Designing an antibody Fv against a bacterial addiction module antitoxin

The binder covers a mostly helical surface of this bacterial addiction module antitoxin, along with a neighboring strand. Hydrophobic side chains there lie among charged ones.

Target sequence: MSHKVELTPKAEKYLKSMPKKFARQIIGKLELLGENPRPRGCKKIKADKERFRIHSGNYRIIYEVRDNVLLVLVIRIDHRQGVYKRHIRSIT

Starting Fv: VH: QVQLVESGGGLVQPGGSLRLSCAASGLTLSSYYMNWVRQAPGKGLEWVSVILKAGIIYYADSVKGRFTISRHNSKNTLYLEMNSLRPEDTAVYYCARTRGPDATPFDVWGQGTTVTVSS VL: DIQLTQSPSSLSASVGDRVTITCQASQDIDDELNWYQQKPGKAPKLLIYDASKLHTGVPSRFSASGSGTDFTFTISSLQPEDIATYYCQHEPNYSLFNYTFGGGTKVEIK

A model of the two together, with the target as the first chain:
Amino acid sequence: MSHKVELTPKAEKYLKSMPKKFARQIIGKLELLGENPRPRGCKKIKADKERFRIHSGNYRIIYEVRDNVLLVLVIRIDHRQGVYKRHIRSIT
Amino acid sequence: QVQLVESGGGLVQPGGSLRLSCAASGLTLSSYYMNWVRQAPGKGLEWVSVILKAGIIYYADSVKGRFTISRHNSKNTLYLEMNSLRPEDTAVYYCARTRGPDATPFDVWGQGTTVTVSS
Amino acid sequence: DIQLTQSPSSLSASVGDRVTITCQASQDIDDELNWYQQKPGKAPKLLIYDASKLHTGVPSRFSASGSGTDFTFTISSLQPEDIATYYCQHEPNYSLFNYTFGGGTKVEIK
Repeated sequence: MSHKVELTPKAEKYLKSMPKKFARQIIGKLELLGENPRPRGCKKIKADKERFRIHSGNYRIIYEVRDNVLLVLVIRIDHRQGVYKRHIRSIT
Repeated sequence: QVQLVESGGGLVQPGGSLRLSCAASGLTLSSYYMNWVRQAPGKGLEWVSVILKAGIIYYADSVKGRFTISRHNSKNTLYLEMNSLRPEDTAVYYCARTRGPDATPFDVWGQGTTVTVSS
Repeated sequence: DIQLTQSPSSLSASVGDRVTITCQASQDIDDELNWYQQKPGKAPKLLIYDASKLHTGVPSRFSASGSGTDFTFTISSLQPEDIATYYCQHEPNYSLFNYTFGGGTKVEIK
């Protein structure tokens, strides 16, 4: 039984702003979450919301698993070193 | 043998709605990236939308907010729900497969279904 | 966004002629370019992927080359069944799945 993967608008916007090679690698990892929402190397972040993180290179992917509706919701993607925190929501 | 068959095209007034279907045989739609590509009369090809293996969805800017791609896995059928249709949406609509996350070609195509938005 | 410019928009040639079509990308896209054939009234067919690789079952008279911004598609000896419009295509990175097609090249027999 596979999960559907959805992204929040914030996560999708971040993907659109990042270098294209890395965004493709992240998409590949997100698709694997559909088959296995709790892969080797995932770390649980919030027990009451079933939130986890995984990595793709220097990027962290924060996601929530909703097993009762077979959904993985990608909450946010960010850079492990905080490089993007100085950007004001790349904007416009 | 792999086959994609589109249906649901027709004549509709501007502002109207239409739902296209693409039935697959010889392949499991949820194992691939499934796309809609359209071709206006006498014009070239334009990509419309994709649904990825795990259900991640993208749209061309020209249709975002008006069109909805979906997939029904047990029916092995891809859909395109089109709302707020405009004359420039008039085209032959093809469903087409890409295999994965890399830059991959459209390697399987349906024969298309025609949508005419006429005022 | 990446734009693809095909040249020429149309051509006529005799059976047996060598036919060359070009596709120029507005930015460096490495080898991420595919070529399709669309015969009148039919769906497109994949001919070449990754700039130069022949898809299974495609006749060897079809070939292509290029990388970066300049790409070339060649029919070494034009046949009557090659009457079609030919399209180049790129999967631009992101906006991730905003695939881009060239404007097409219509090939006719004179």

Numbering is sequential along each chain. Binder residues carry VH or VL, and all others belong to the target. All structures and effects on binding are computed predictions, not laboratory measurements.

Each variant is made from, and compared with, the best design so far, initially the starting Fv.

Problem: What do VL N93D and VL Y94I do in CDR-L3?

Solution: They give a predicted loss. Both original side chains rest against target Lys20. The variant cannot be placed reliably, so its contacts offer no explanation.

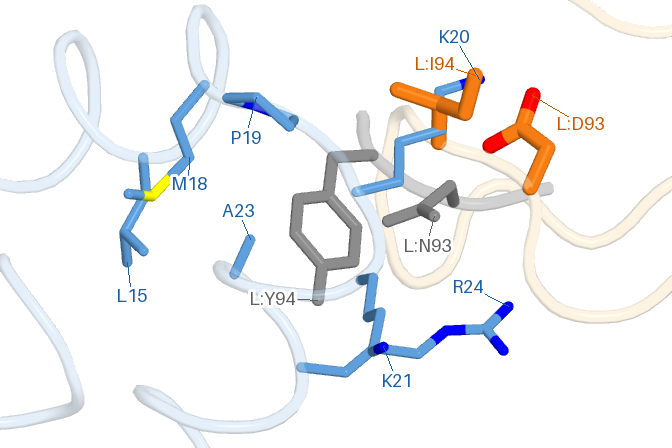
VL N93D and VL Y94I near Pro19 and Lys20, with old side chains gray, new ones orange and target residues blue. In every panel, a dashed line is a polar contact in that particular model; only those that persist from model to model count as bonds in the text.

Problem: How do VH I56V in CDR-H2 and VL E32A in CDR-L1 fare?

Solution: They are expected to reduce affinity sharply. VH Ile56 nestles against Val5, Leu7 and Leu30, while VL Glu32 forms a salt bridge with Arg24. No dependable pose emerges; valine's shorter reach or the missing charge could be responsible.

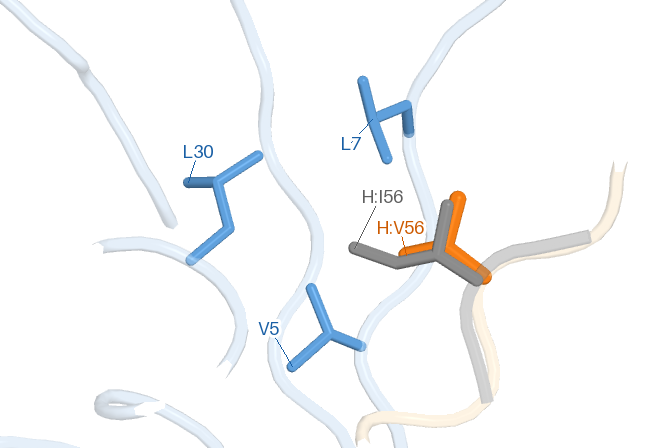
VH I56V beside Val5, Leu7 and Leu30.

Problem: What follows from VL P92A with VL F97I in CDR-L3?

Solution: A large predicted loss, with uncertain placement. VL Pro92 makes no steady contact and VL Phe97 only grazes Ile27, so contacts explain little.

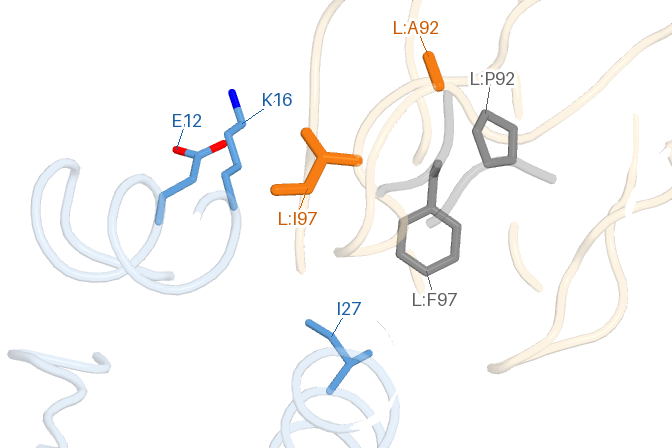
VL P92A and VL F97I with Glu12, Lys16 and Ile27.

Problem: What about VH Y33P in CDR-H1 with VL Y94Q?

Solution: Predicted affinity falls, and the pose is unresolved. Proline cannot supply VH Tyr33's hydrogen bond to Glu31, and glutamine replaces an aromatic residue lying against Lys20. Either change could contribute.

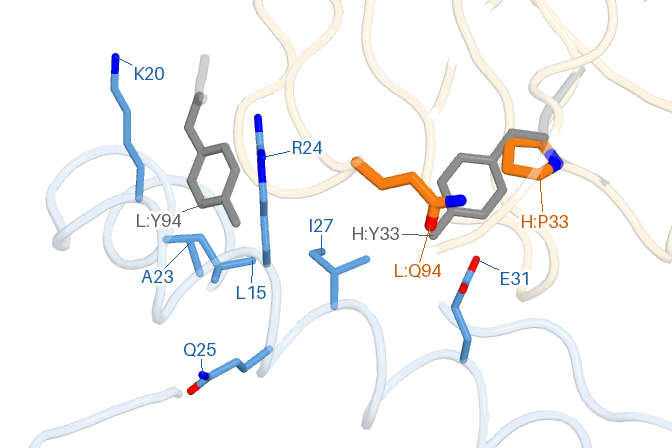
VH Y33P and VL Y94Q with Glu31 and Lys20.

Problem: How does VL E32D combine with VL L96Y in CDR-L3?

Solution: The pair brings a predicted loss and no trustworthy pose. Aspartate may fall short of Arg24, and tyrosine may crowd the space VL Leu96 occupies against Leu15 and Ala23.

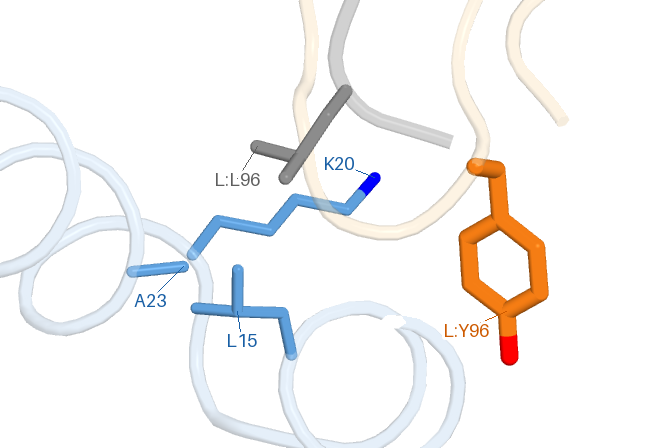
VL L96Y beside Leu15, Lys20 and Ala23.

Problem: What does VL N93Y do alone?

Solution: It is expected to reduce affinity greatly. Asparagine fits against Lys20, whereas the tyrosine variant has no settled placement, suggesting that a bulky ring suits this spot poorly.

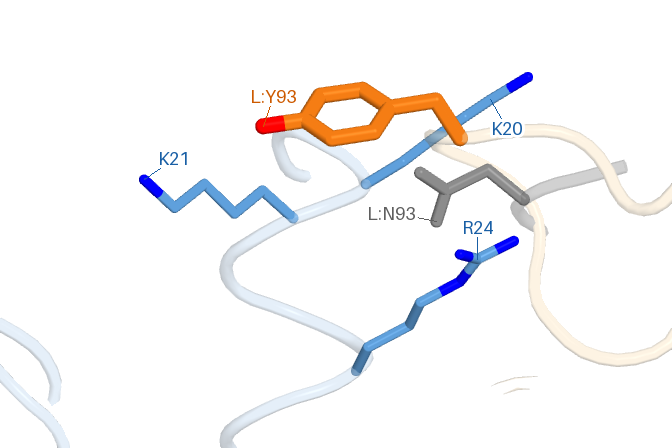
VL N93Y near Lys20, Lys21 and Arg24.

Problem: What happens with VL Y94F and VL F97L?

Solution: The predicted loss is large. One change removes a hydroxyl near Lys20, the other a ring brushing Ile27. Without a reliable pose, the cause stays unclear.

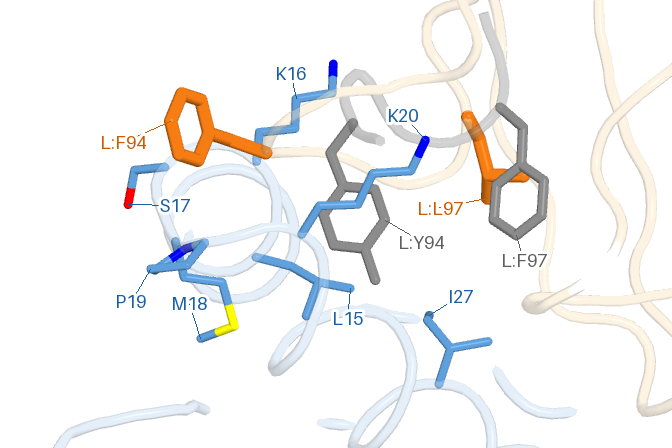
VL Y94F and VL F97L with Lys20 and Ile27.

Problem: How does VH P101V in CDR-H3 fare?

Solution: It yields a predicted gain and is carried forward. Proline hardly reaches Arg24; valine presses against Arg24 and Ile27 and makes a backbone hydrogen bond to Arg24. Removing proline's ring probably lets the loop settle onto the helix.

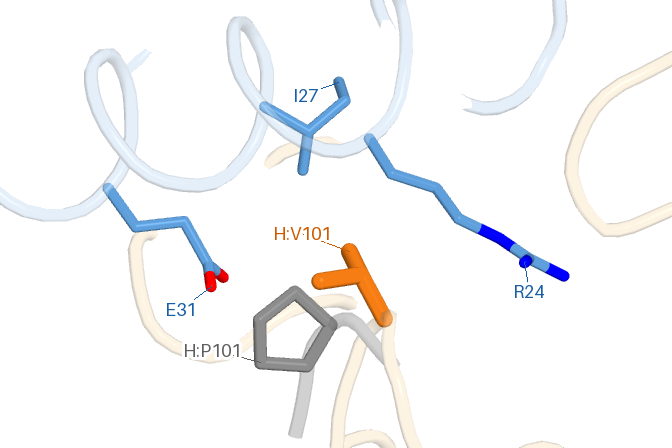
VH P101V with Arg24, Ile27 and Glu31.

Problem: What do VH G55D and VH I56V do in CDR-H2?

Solution: They cause a large predicted loss and leave the pose doubtful. VH Gly55 skims Lys4 and Val5, where a side chain may strain the loop. Valine may also fill the Val5, Leu7 and Leu30 patch less fully.

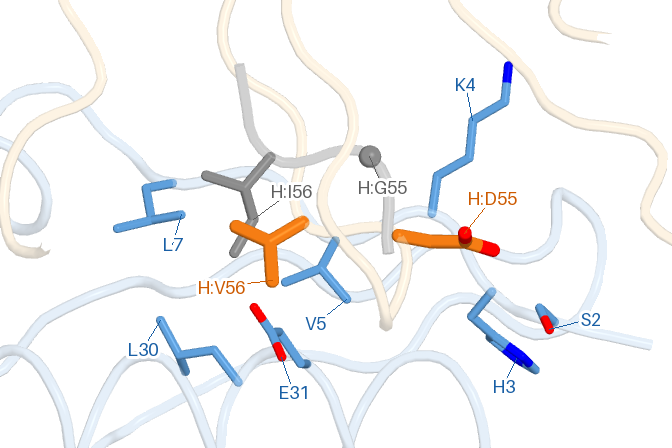
VH G55D and VH I56V near Lys4, Val5 and Leu7.

Problem: What about VH A54V in the same loop?

Solution: It is expected to reduce affinity. Valine keeps alanine's backbone hydrogen bond with Val5 and its packing, and VL Phe97 gains contact with Ile27. However, VH Lys53 loses its hold on Glu31, perhaps displaced by the added bulk.

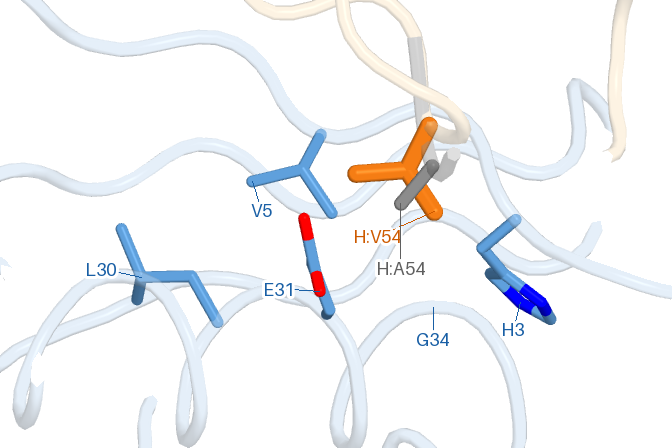
VH A54V beside Val5, Leu30 and Glu31.

Problem: What comes of VL E91I with VL N93T in CDR-L3?

Solution: Predicted affinity drops steeply, with no clear pose. VL Glu91 pairs with Arg24 and makes a backbone hydrogen bond to Lys20, which VL Asn93 only brushes. Losing the salt bridge is a plausible cause, though not isolated here.

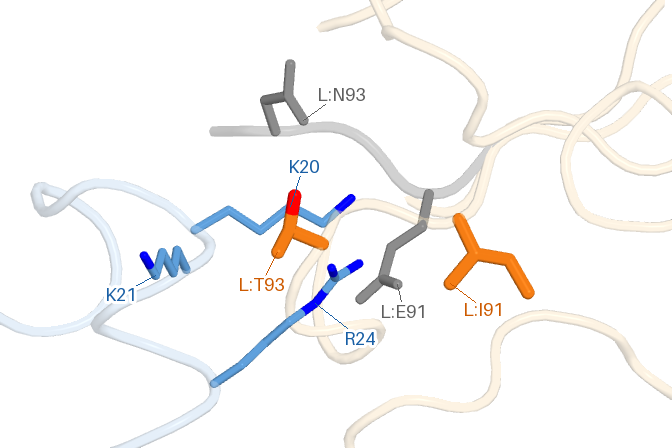
VL E91I and VL N93T near Lys20 and Arg24.

Problem: How do VL N93Y and VL L96Y behave together?

Solution: They produce a large predicted loss and cannot be positioned with confidence. VL Leu96 sits against Leu15, Ala23 and Ile27, and rings there and beside Lys20 may be too big.

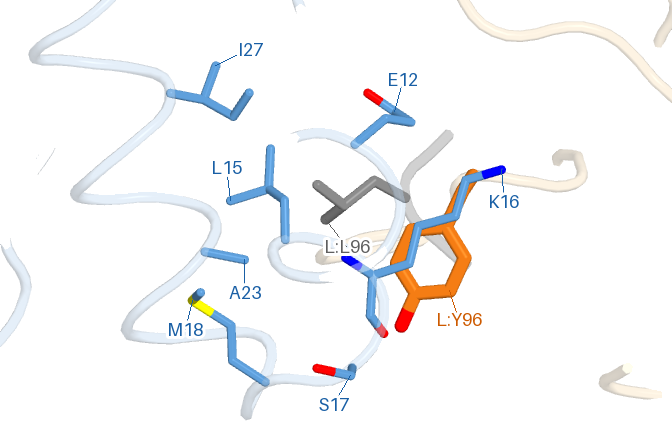
VL L96Y with Leu15, Ala23 and Ile27.

Problem: What about VH Y58F in CDR-H2 with VL N93D?

Solution: They are expected to enhance affinity greatly, and both are kept. Phenylalanine gives up tyrosine's hydrogen bond to Glu12 but extends its packing to Leu7, Leu15 and Lys16. Aspartate turns a glancing contact with Lys20 into a salt bridge and a backbone hydrogen bond. Elsewhere, VH Lys64 pairs with Glu12, while VL Glu32 releases Arg24. VL N93D earlier accompanied a predicted loss, so context seems to matter, and neither change earns sole credit.

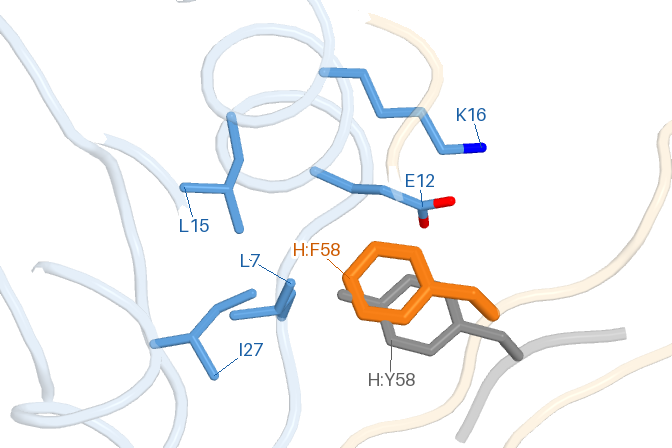
VH Y58F among Leu7, Glu12, Leu15 and Lys16.

Problem: What do VL P92Q and VL L96I do?

Solution: They bring a predicted gain and join the best design so far. Glutamine, like proline, only grazes Lys20. Isoleucine keeps leucine's contacts with Lys20, Ala23 and Ile27 and adds Arg24, while VH Asp61 gains a salt bridge with Lys16. Together the changes may seat the Fv more snugly, despite some lost packing at Glu31.

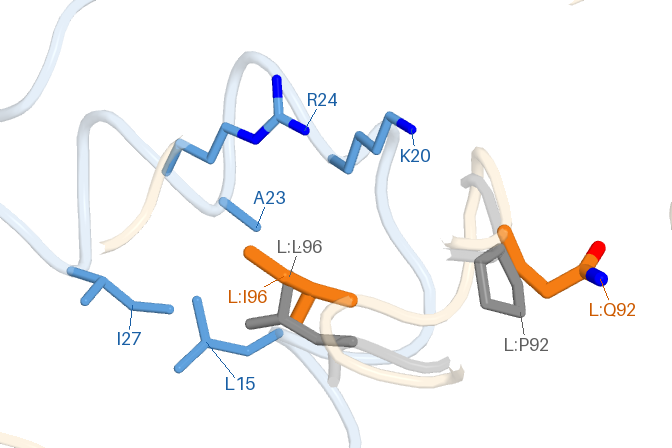
VL P92Q and VL L96I with Lys20, Ala23, Arg24 and Ile27.

Problem: How does VH Y33L fare?

Solution: Predicted affinity is essentially unchanged, and tyrosine stays. The hydrogen bond to Glu31 disappears, but a new salt bridge between VH Asp102 and Arg24 may compensate.

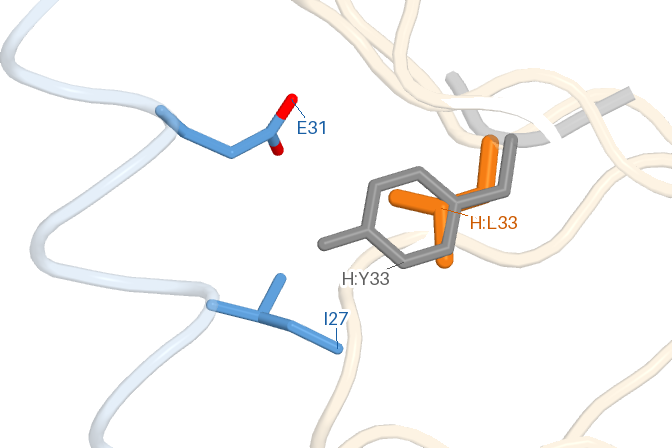
VH Y33L near Ile27 and Glu31.

Problem: What follows from VH A54N with VL Q92D?

Solution: A predicted loss. Asparagine adds a hydrogen bond to Leu30's backbone, but this position and VH Lys53 both lose backbone hydrogen bonds to Glu31, again hinting at limited room. Aspartate still only skims Lys20, and its share is unknown.

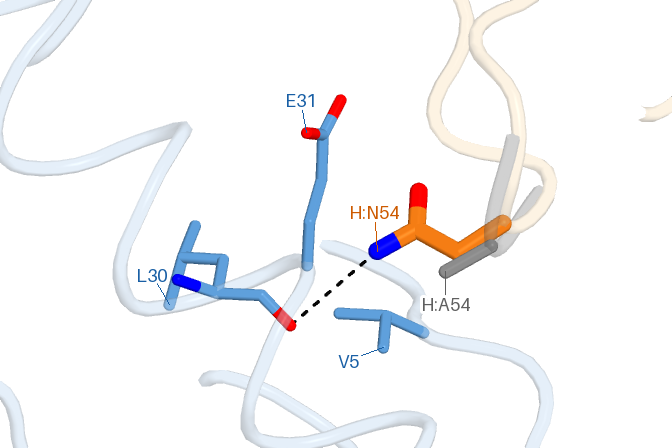
VH A54N beside Val5, Leu30 and Glu31.

Problem: What about VH T98R in CDR-H3 with VL I96L?

Solution: The prediction is about level, so neither is kept. Arginine puts like charge near Arg24 where threonine has no steady contact, and leucine lets go of Arg24 and Ile27. New packing between VH Leu52 and Ile27 may offset this.

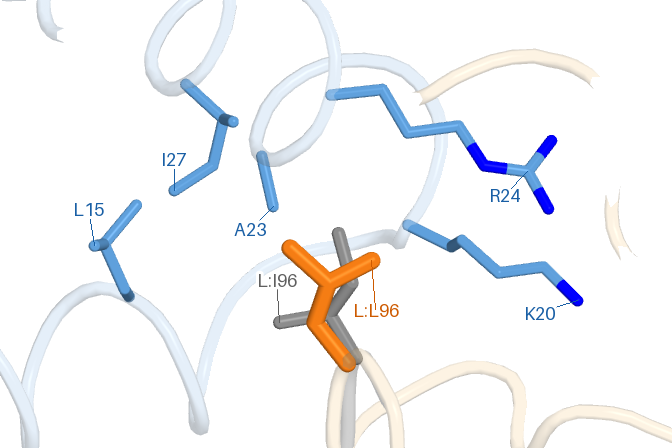
VL I96L with Lys20, Ala23, Arg24 and Ile27.

Problem: How do VH I56F and VL Y94D fare?

Solution: They are expected to reduce affinity severely. Phenylalanine still covers Val5, Leu7 and Leu30 but lacks isoleucine's backbone hydrogen bond with Val5. Aspartate scarcely reaches Met18 and Pro19, where tyrosine lies closely. Both losses may count.

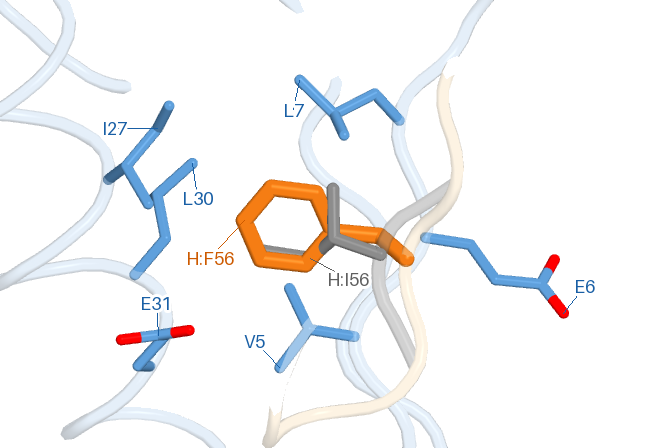
VH I56F among Val5, Leu7, Leu30 and Glu31.

The best design overall carries VH Y58F, VH P101V, VL P92Q, VL N93D and VL L96I. It has a confidently modelled interface and a large predicted gain over the start.

Final Fv: VH: QVQLVESGGGLVQPGGSLRLSCAASGLTLSSYYMNWVRQAPGKGLEWVSVILKAGIIFYADSVKGRFTISRHNSKNTLYLEMNSLRPEDTAVYYCARTRGVDATPFDVWGQGTTVTVSS VL: DIQLTQSPSSLSASVGDRVTITCQASQDIDDELNWYQQKPGKAPKLLIYDASKLHTGVPSRFSASGSGTDFTFTISSLQPEDIATYYCQHEQDYSIFNYTFGGGTKVEIK

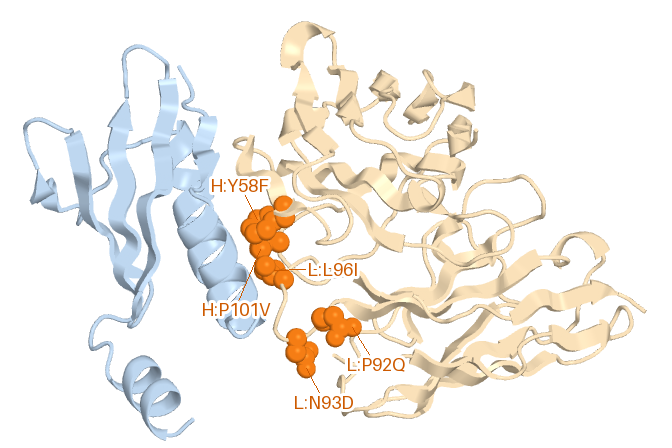
The final complex, with the target pale blue, the binder pale orange and changed side chains as orange spheres.

Against this target, the predictions favor closely fitted hydrophobic side chains: VH Ile56 on Val5, Leu7 and Leu30, with VH Phe58, VH Val101, VL Ile96 and VL Phe97 around Ile27. They favor small residues, VH Ala54 and VH Gly55, where CDR-H2 pairs with the target's strand, and retain VL Tyr94 against Met18 and Pro19. Around these, charges match: VL Glu91 meets Arg24, VL Asp93 and VL Glu32 meet Lys20, VH Asp61 meets Lys16, and VH Lys64 meets Glu12.

The predictions disfavor extra bulk at VH position 54 and tyrosine at VL position 93. On the weaker evidence of paired changes, they also argue against resizing VH Ile56, replacing VL Tyr94 or VL Phe97, placing tyrosine at VL position 96, and removing the VL acids that face Lys20 and Arg24.